Side-chain substitutions in a minibinder for 5-hydroxyisourate hydrolase

The target is 5-hydroxyisourate hydrolase from Glomeromycetes.

Target sequence: MSTSRGPITCHVLDSSRGMPGKNIQVRLELREYSDNFDEQTETWKVVGQTYTNDDGRCPNLVSSDYKITLNNNSNANAIFRITFYTSKYFNELGQKSFYPYVQVIFEITDPNQHYHVPLLISPFSYTTYRGS

Starting binder sequence: WLEFTTVFSGPNFRSEVTPRPLSADRLVLRFDNEDRETGERSALALLVHVEPDDSLRALASTKDGRFPDQ

Structure prediction before any mutation:
């Protein structure tokens, strides 16, 4: 079976232990734009929610047939938010995390590409990266 | 190559990641941590394989920062 993955995936490594961040709840949300949207208030639609696997990955954070829709009004703008529930992960290891959860907000301008959002975590810091 | 961005918890904790390429698909990532309130420091190094989608697979780690051939 070929790799079945959605257009948005993520990966978590526990940089405090040098191990995958296994069994971490991850939620993906799309920022909504509407005519009834208060200018100072934004809303988010949950488009995927899962747990990282044994390798710390979410290949099916959204389904493989999920279509990224750009907001035609701003020409560059599917804005997503991934929430990583890292505090529970560290609590189950007997560690206290400073962050109740970690959110990474990113913008997608080409809906036909695959986007991978990485996170490296410790109890007191987090790191993301991007290829050039 | 890969660009790393680190967010620290508060002004008393600092974490830095320093990538060191070994080959086209292998990096060493060194994490240096400091609790500025106590002065405690620690370091961890990860040897990682870089997948085609830029995800990382941890191959080895060490808390003393040493790997073979370092």
């Amino acid at each position: 079976m070929s790799t079945s993955r959605g257009p948005i995936t993520c990966h978590v490594l526990d940089s405090s232990r040098g191990m995958p961040g296994k069994n971490i709840q991850v939620r993906l949300e799309l920022r909504e734009y509407s005519d009834n949207f208060d200018e100072q208030t934004e809303t988010w639609k949950v488009v995927g929610q899962t747990y990282t696997n044994d390798d710390g990955r979410c290949p099916n954070l959204v389904s493989s047939d999920y279509k990224i829709t750009l907001n035609n009004n701003s020409n560059a703008n599917a804005i997503f938010r991934i929430t990583f529930y890292t505090s529970k992960y560290f609590n189950e290891l007997g560690q206290k995390s400073f962050y109740p959860y970690v959110q990474v907000i990113f913008e997608i301008t080409d809906p036909n590409q695959h986007y991978h959002v990485p996170l490296l975590i410790s109890p007191f810091s987090y790191t993301t990266y991007r290829g050039s | 190559w890969l660009e790393f961005t680190t967010v620290f918890s508060g002004p008393n904790f600092r974490s830095e990641v320093t990538p060191r390429p070994l080959s086209a698909d292998r990096l060493v990532l060194r994490f240096d941590n400091e609790d500025r309130e106590t002065g405690e420091r620690s370091a961890l190094a990860l040897l990682v394989h870089v997948e085609p989608d830029d995800s990382l697979r941890a191959l080895a780690s060490t808390k003393d920062g040493r790997f073979p051939d370092q």

All structures and binding changes described here are computational predictions rather than experimental observations.

What does F8N/F13Y, on the binder's first and second strands, do to the starting design? The pair is predicted to stabilize the complex, and this candidate becomes the current lead. N8 keeps the backbone hydrogen bond to target Y99, which needs no aromatic ring. Y13 still lies against target F124 and also reaches S125, a polar neighbor that may suit its hydroxyl. Either substitution could be responsible.

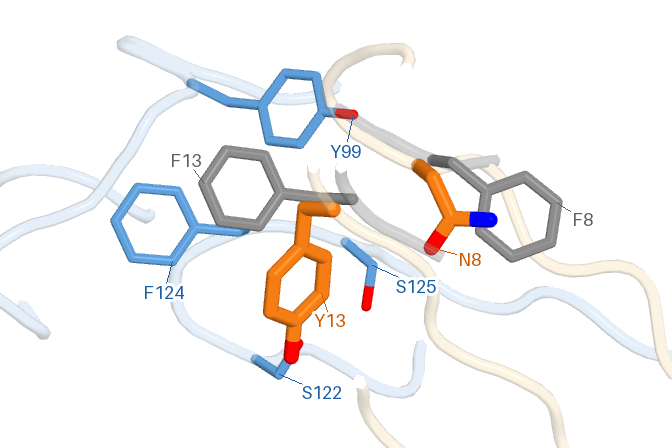
F8N/F13Y, with old side chains in gray, new ones in orange, and target Y99, S122, F124 and S125 in blue. The close-ups each come from a single predicted structure, whose polar contacts are dashed; a bond that most other predictions lack is treated as absent in the text.

How does F4M, in the first strand, compare with the current lead? It is computed to be unfavorable. The phenylalanine spans target L120, T127 and Y129, whereas methionine reaches only Y129. A broad, rigid ring probably covers this patch better than a slender, flexible chain.

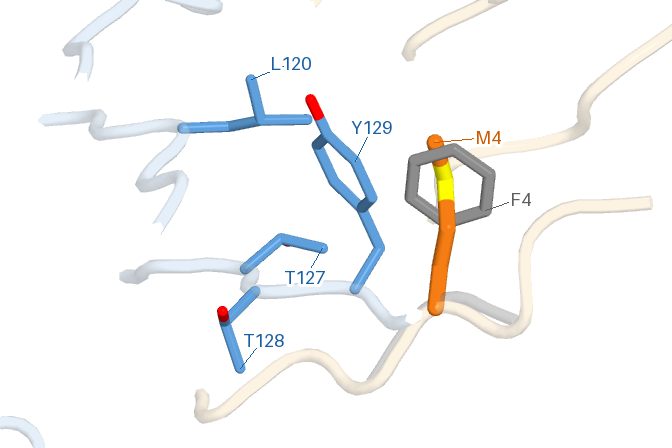
F4M beside target L120, T127, T128 and Y129.

What follows from S9P, in the loop after the first strand? Predicted binding is about the same, and the lead keeps S9. Serine touches target F98, Y99 and F124 and hydrogen bonds to the latter two. Proline, which has no backbone NH, retains only the F98 contact, and binder N8 also loses its bond to Y99. Binder W1 gains a bond to target S132, but the contacts do not readily explain why the losses cost so little.

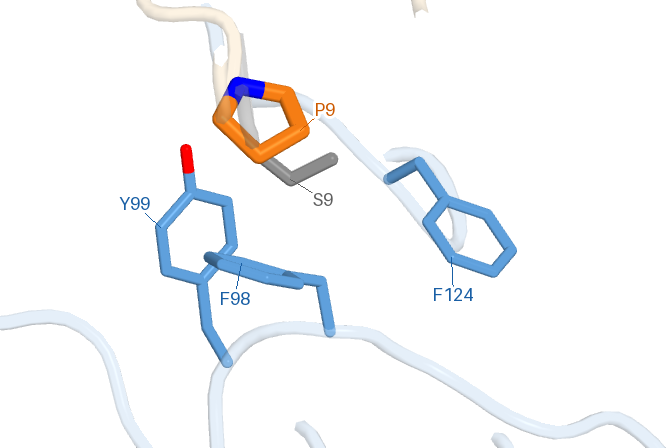
S9P beside target F98, Y99 and F124.

What is the effect of L2I, at the start of the first strand? This candidate is expected to be a weaker binder. Both isomers rest against target Y129, so the contacts offer no clear cause. Branching closer to the backbone may make isoleucine a poorer fit against the ring.

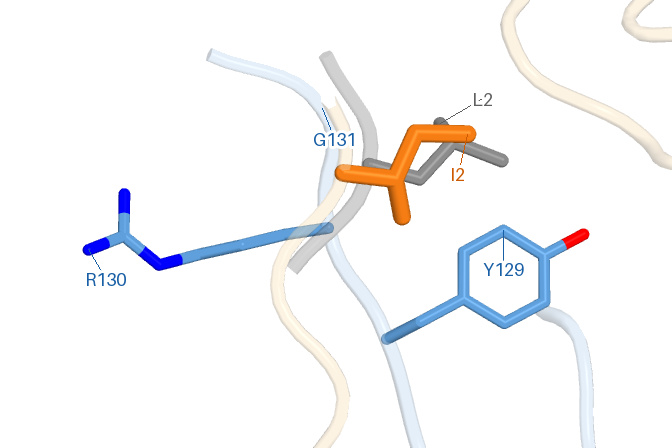
L2I near target Y129, R130 and G131.

How does W1G/A58L, at the N-terminus and in the fifth strand, fare? The predicted effect is positive, and both substitutions enter the current lead. G1 keeps the main-chain pairing with target S132 and adds another hydrogen bond to it. Where A58 only grazes target L13 and G18, leucine settles against G18 and M19, and binder L56 gains contact with target L13. Fuller nonpolar packing and a less crowded terminus are both plausible contributors.

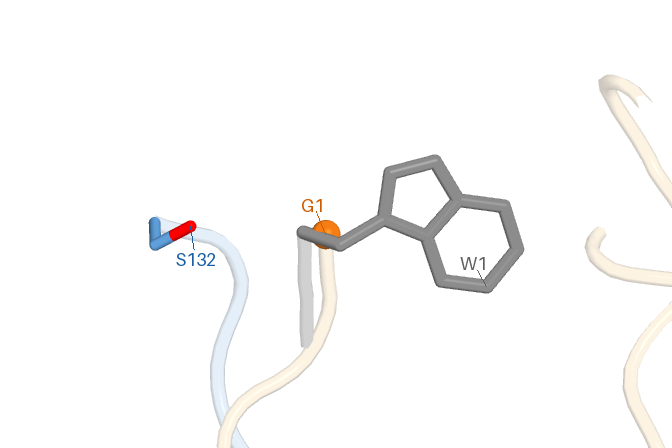
W1G beside target S132.

What happens with V7F/S9I, in the first strand and the following loop? Together they are predicted to destabilize the complex. F7 preserves valine's pairing with target Y126 and gains a backbone bond to Y99, but binder residues 8 and 9 lose their bonds to Y99. Isoleucine also lacks the hydroxyl that bonds to the backbone of target F124. Since S9P tolerates similar losses, added bulk at either position may be the trouble.

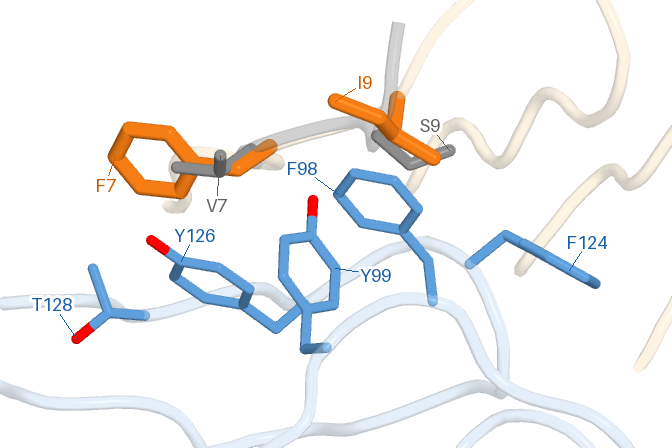
V7F/S9I among target F98, Y99, F124, Y126 and T128.

Where does S15T/K63L, in the binder's second strand and a late loop, leave the design? The computed result is unfavorable. T15 hydrogen bonds to target S125, which the serine hardly reaches, while L63 gives up lysine's faint contact with target R17. An exposed leucine might be costly, but these contacts do not account for the result.

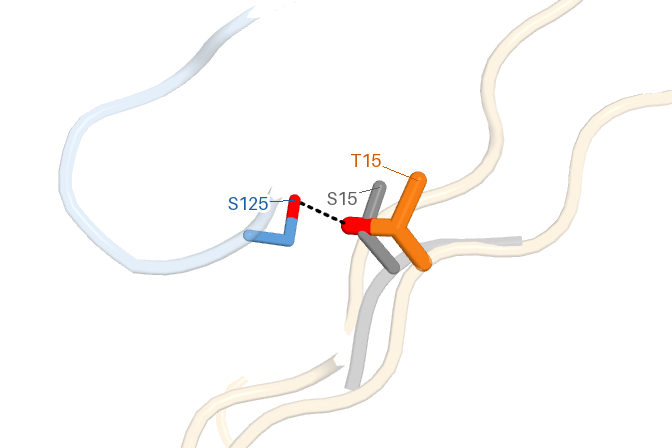
Binder S15T beside target S125.

What does L44Q/D54Y, in the fourth and fifth strands, bring? The predicted effect is essentially neutral, and neither is kept. Leucine lies along target S15, S16 and R17, while glutamine touches only S16. Position 54 bonds to target Y129 through its backbone, which tyrosine can do just as aspartate does.

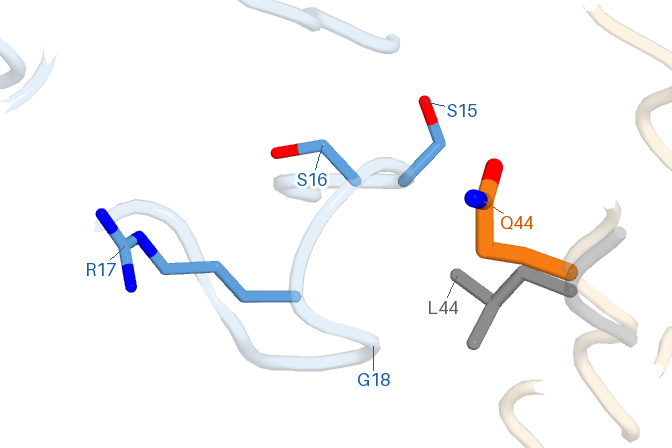
L44Q near target S15, S16, R17 and G18.

How does the complex respond to F4R/L56F, in the first and fifth strands? The pair is predicted to destabilize it severely. R4 loses target L120 and brings a charge to a largely nonpolar patch. F56 keeps its backbone bonds, but its side chain meets target H11 and L13 instead of L13 and Y129. Strand pairing changes too, with binder V7 releasing target Y126 and binder T6 bonding to T128 instead of T127. Either substitution could drive this disturbance.

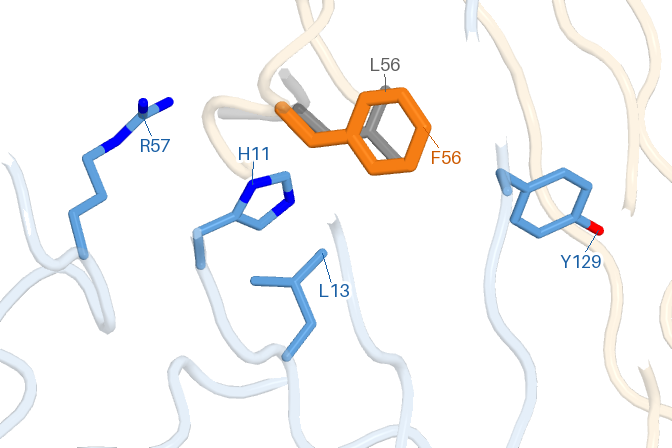
L56F among target H11, L13, R57 and Y129.

What comes of L44R, in the fourth strand? This candidate is expected to be a stronger binder and becomes the current lead. Leucine only leans on the target's S15 to R17 loop. Arginine keeps the R17 contact and hydrogen bonds to the S16 backbone, while binder L46 picks up target S15. A long chain with a polar tip plausibly suits this polar loop, though the new bond need not be the whole reason.

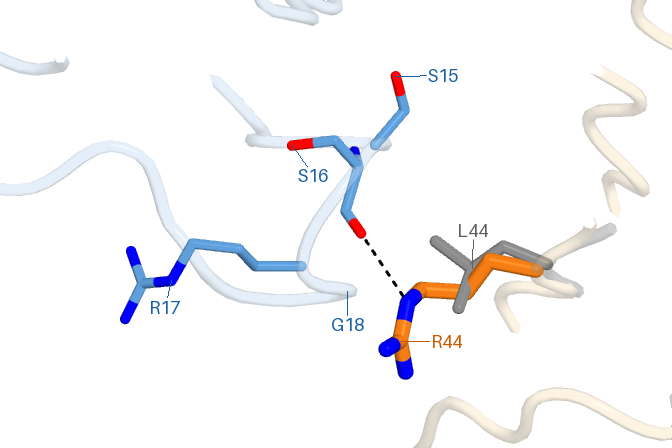
L44R near target S15, S16, R17 and G18.

How does S9A/R44I, in a loop and the fourth strand, compare? Computed stability hardly changes, so the lead stands. A9 retains serine's contacts except the hydroxyl bond to target F124. I44 loses the bond to target S16 but touches R17 and G18, and binder L56 gains side-chain contact with target H11. The new packing may offset the missing hydrogen bonds.

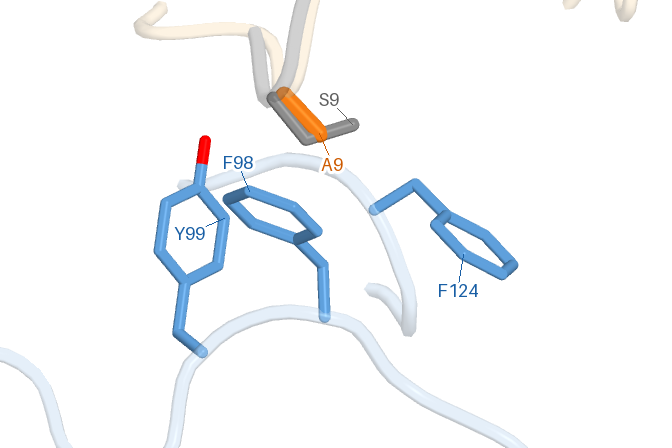
S9A beside target F98, Y99 and F124.

What does S55P/L56N do in the fifth strand? The predicted effect is strongly negative. In the lead, S55 bonds to target R57 and touches H116, while L56 makes backbone bonds to target H11 and R57 and rests on Y129. Neither replacement holds a lasting contact, the binder shifts, and its L2 and F4 lose target Y129 and L120, respectively. Proline may distort the strand, and asparagine is probably a poor substitute for a nonpolar anchor.

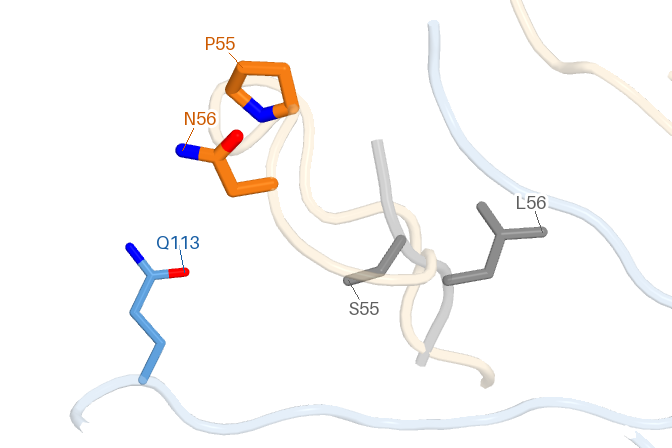
S55P/L56N with target Q113, the old binder overlaid on the new pose.

What is the outcome of D54M, in the same strand? It is computed to make little difference, and D54 stays. The backbone bond to target Y129 survives, as it does with tyrosine here, suggesting that this side chain matters little.

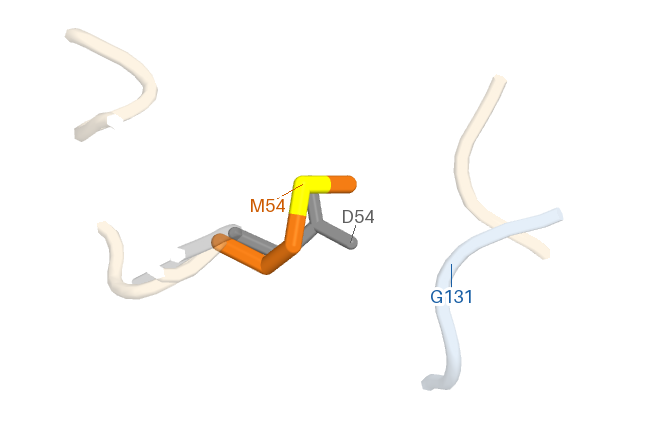
D54M near target G131.

What about the charge reversal R57E, in the binder's fifth strand? Expected binding is about level with the lead, which keeps its arginine. Glutamate might seem a natural partner for the target's own R57, but old and new side chains alike only brush it. Without a close approach, opposite charges probably offer little.

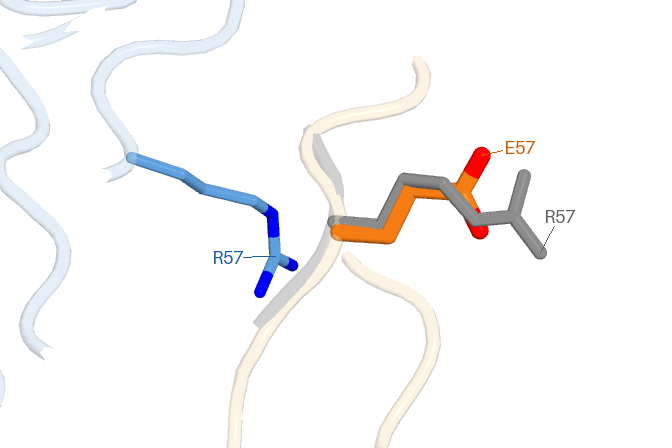
Binder R57E near target R57.

How does S55N/L58S, also in the fifth strand, turn out? This candidate is expected to be a much weaker binder. N55 trades serine's bond to target R57 for bonds to H11 and H116. S58 loses leucine's contact with target M19, and binder S61 no longer bonds to target G18. The new polar contacts may not repay the lost packing, although neither substitution is tested alone.

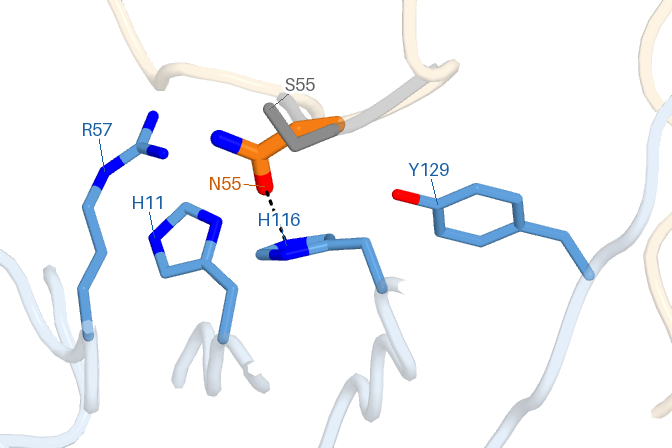
S55N among target H11, R57, H116 and Y129.

What results from L2V/E3W, in the first strand? The pair is computed to be highly unfavorable. V2 still touches target Y129, and W3 keeps the backbone pairing with target R130 while losing glutamate's contact with S132. Such small changes do not explain so large an effect. Valine shares isoleucine's early branch and may fit poorly for the same reason, but the bulky tryptophan could also contribute.

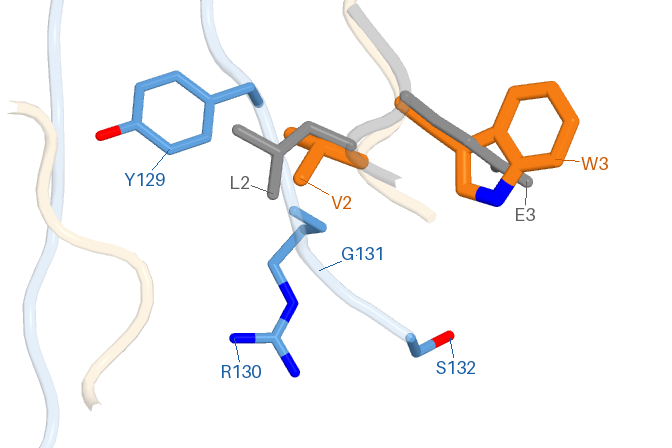
L2V/E3W along target Y129, R130, G131 and S132.

How does N8T/F31V, in the first and third strands, affect the complex? It is predicted to be destabilizing. T8 maintains the backbone bond to target Y99. F31 touches target S15 and L120, but the shorter valine reaches only S15, and binder F4 loses L120 as well. Uncovering that leucine is a likely cause, though a cost from T8 cannot be excluded.

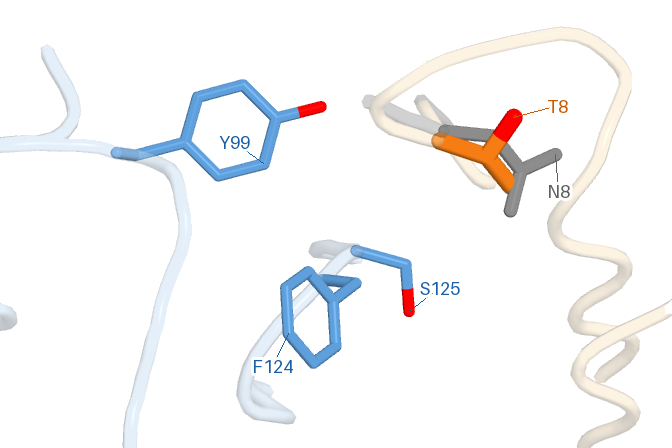
N8T near target Y99, F124 and S125.

What does S9A/T62D, in a loop and the fifth strand, change? The predicted effect is negligible, and neither is adopted. Alanine again gives up only the side-chain bond to target F124, suggesting that the hydroxyl is dispensable. Position 62 has no persistent contact with the target as either residue.

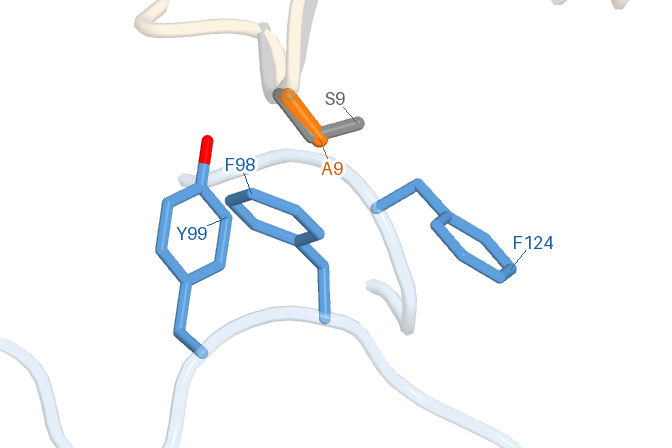
S9A with target F98, Y99 and F124.

The best design overall carries W1G/F8N/F13Y/L44R/A58L. It is expected to be a much stronger binder than the starting design, and its interface is modelled with confidence.

Its sequence: GLEFTTVNSGPNYRSEVTPRPLSADRLVLRFDNEDRETGERSARALLVHVEPDDSLRLLASTKDGRFPDQ

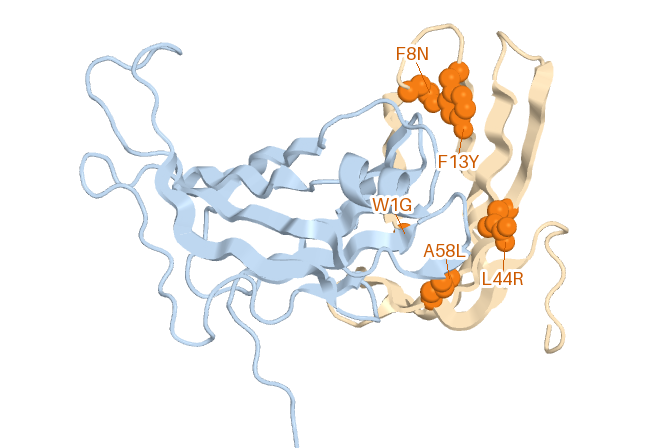
The whole final complex, with the target in pale blue, the binder in pale orange and side chains that differ from the start as orange spheres.

Against this target, the predictions favor a binder whose residues 1 to 9 pair through the backbone with the target's F124 to S132 stretch, supported by well-fitted nonpolar side chains. These are phenylalanines at binder positions 4 and 31 over target L120, leucines at 2 and 56 against target Y129, and leucine at 58 against target M19. Around them, the preferred design has serine at 55 beside target R57 and H116, tyrosine at 13 by target F124 and S125, glycine at 1 and asparagine at 8. At 44, arginine is favored over leucine along the target's S16 and R17, although isoleucine does about as well when paired with A9.

Binder positions 54, 57 and 62 tolerate the substitutions tried, and position 9 accepts alanine or proline. The predictions disfavor replacing F4 or putting an early-branching side chain at 2. On the evidence of paired substitutions, they also argue against shrinking 31 or 58, replacing S55 or L56, and adding bulk at 7 and 9 together.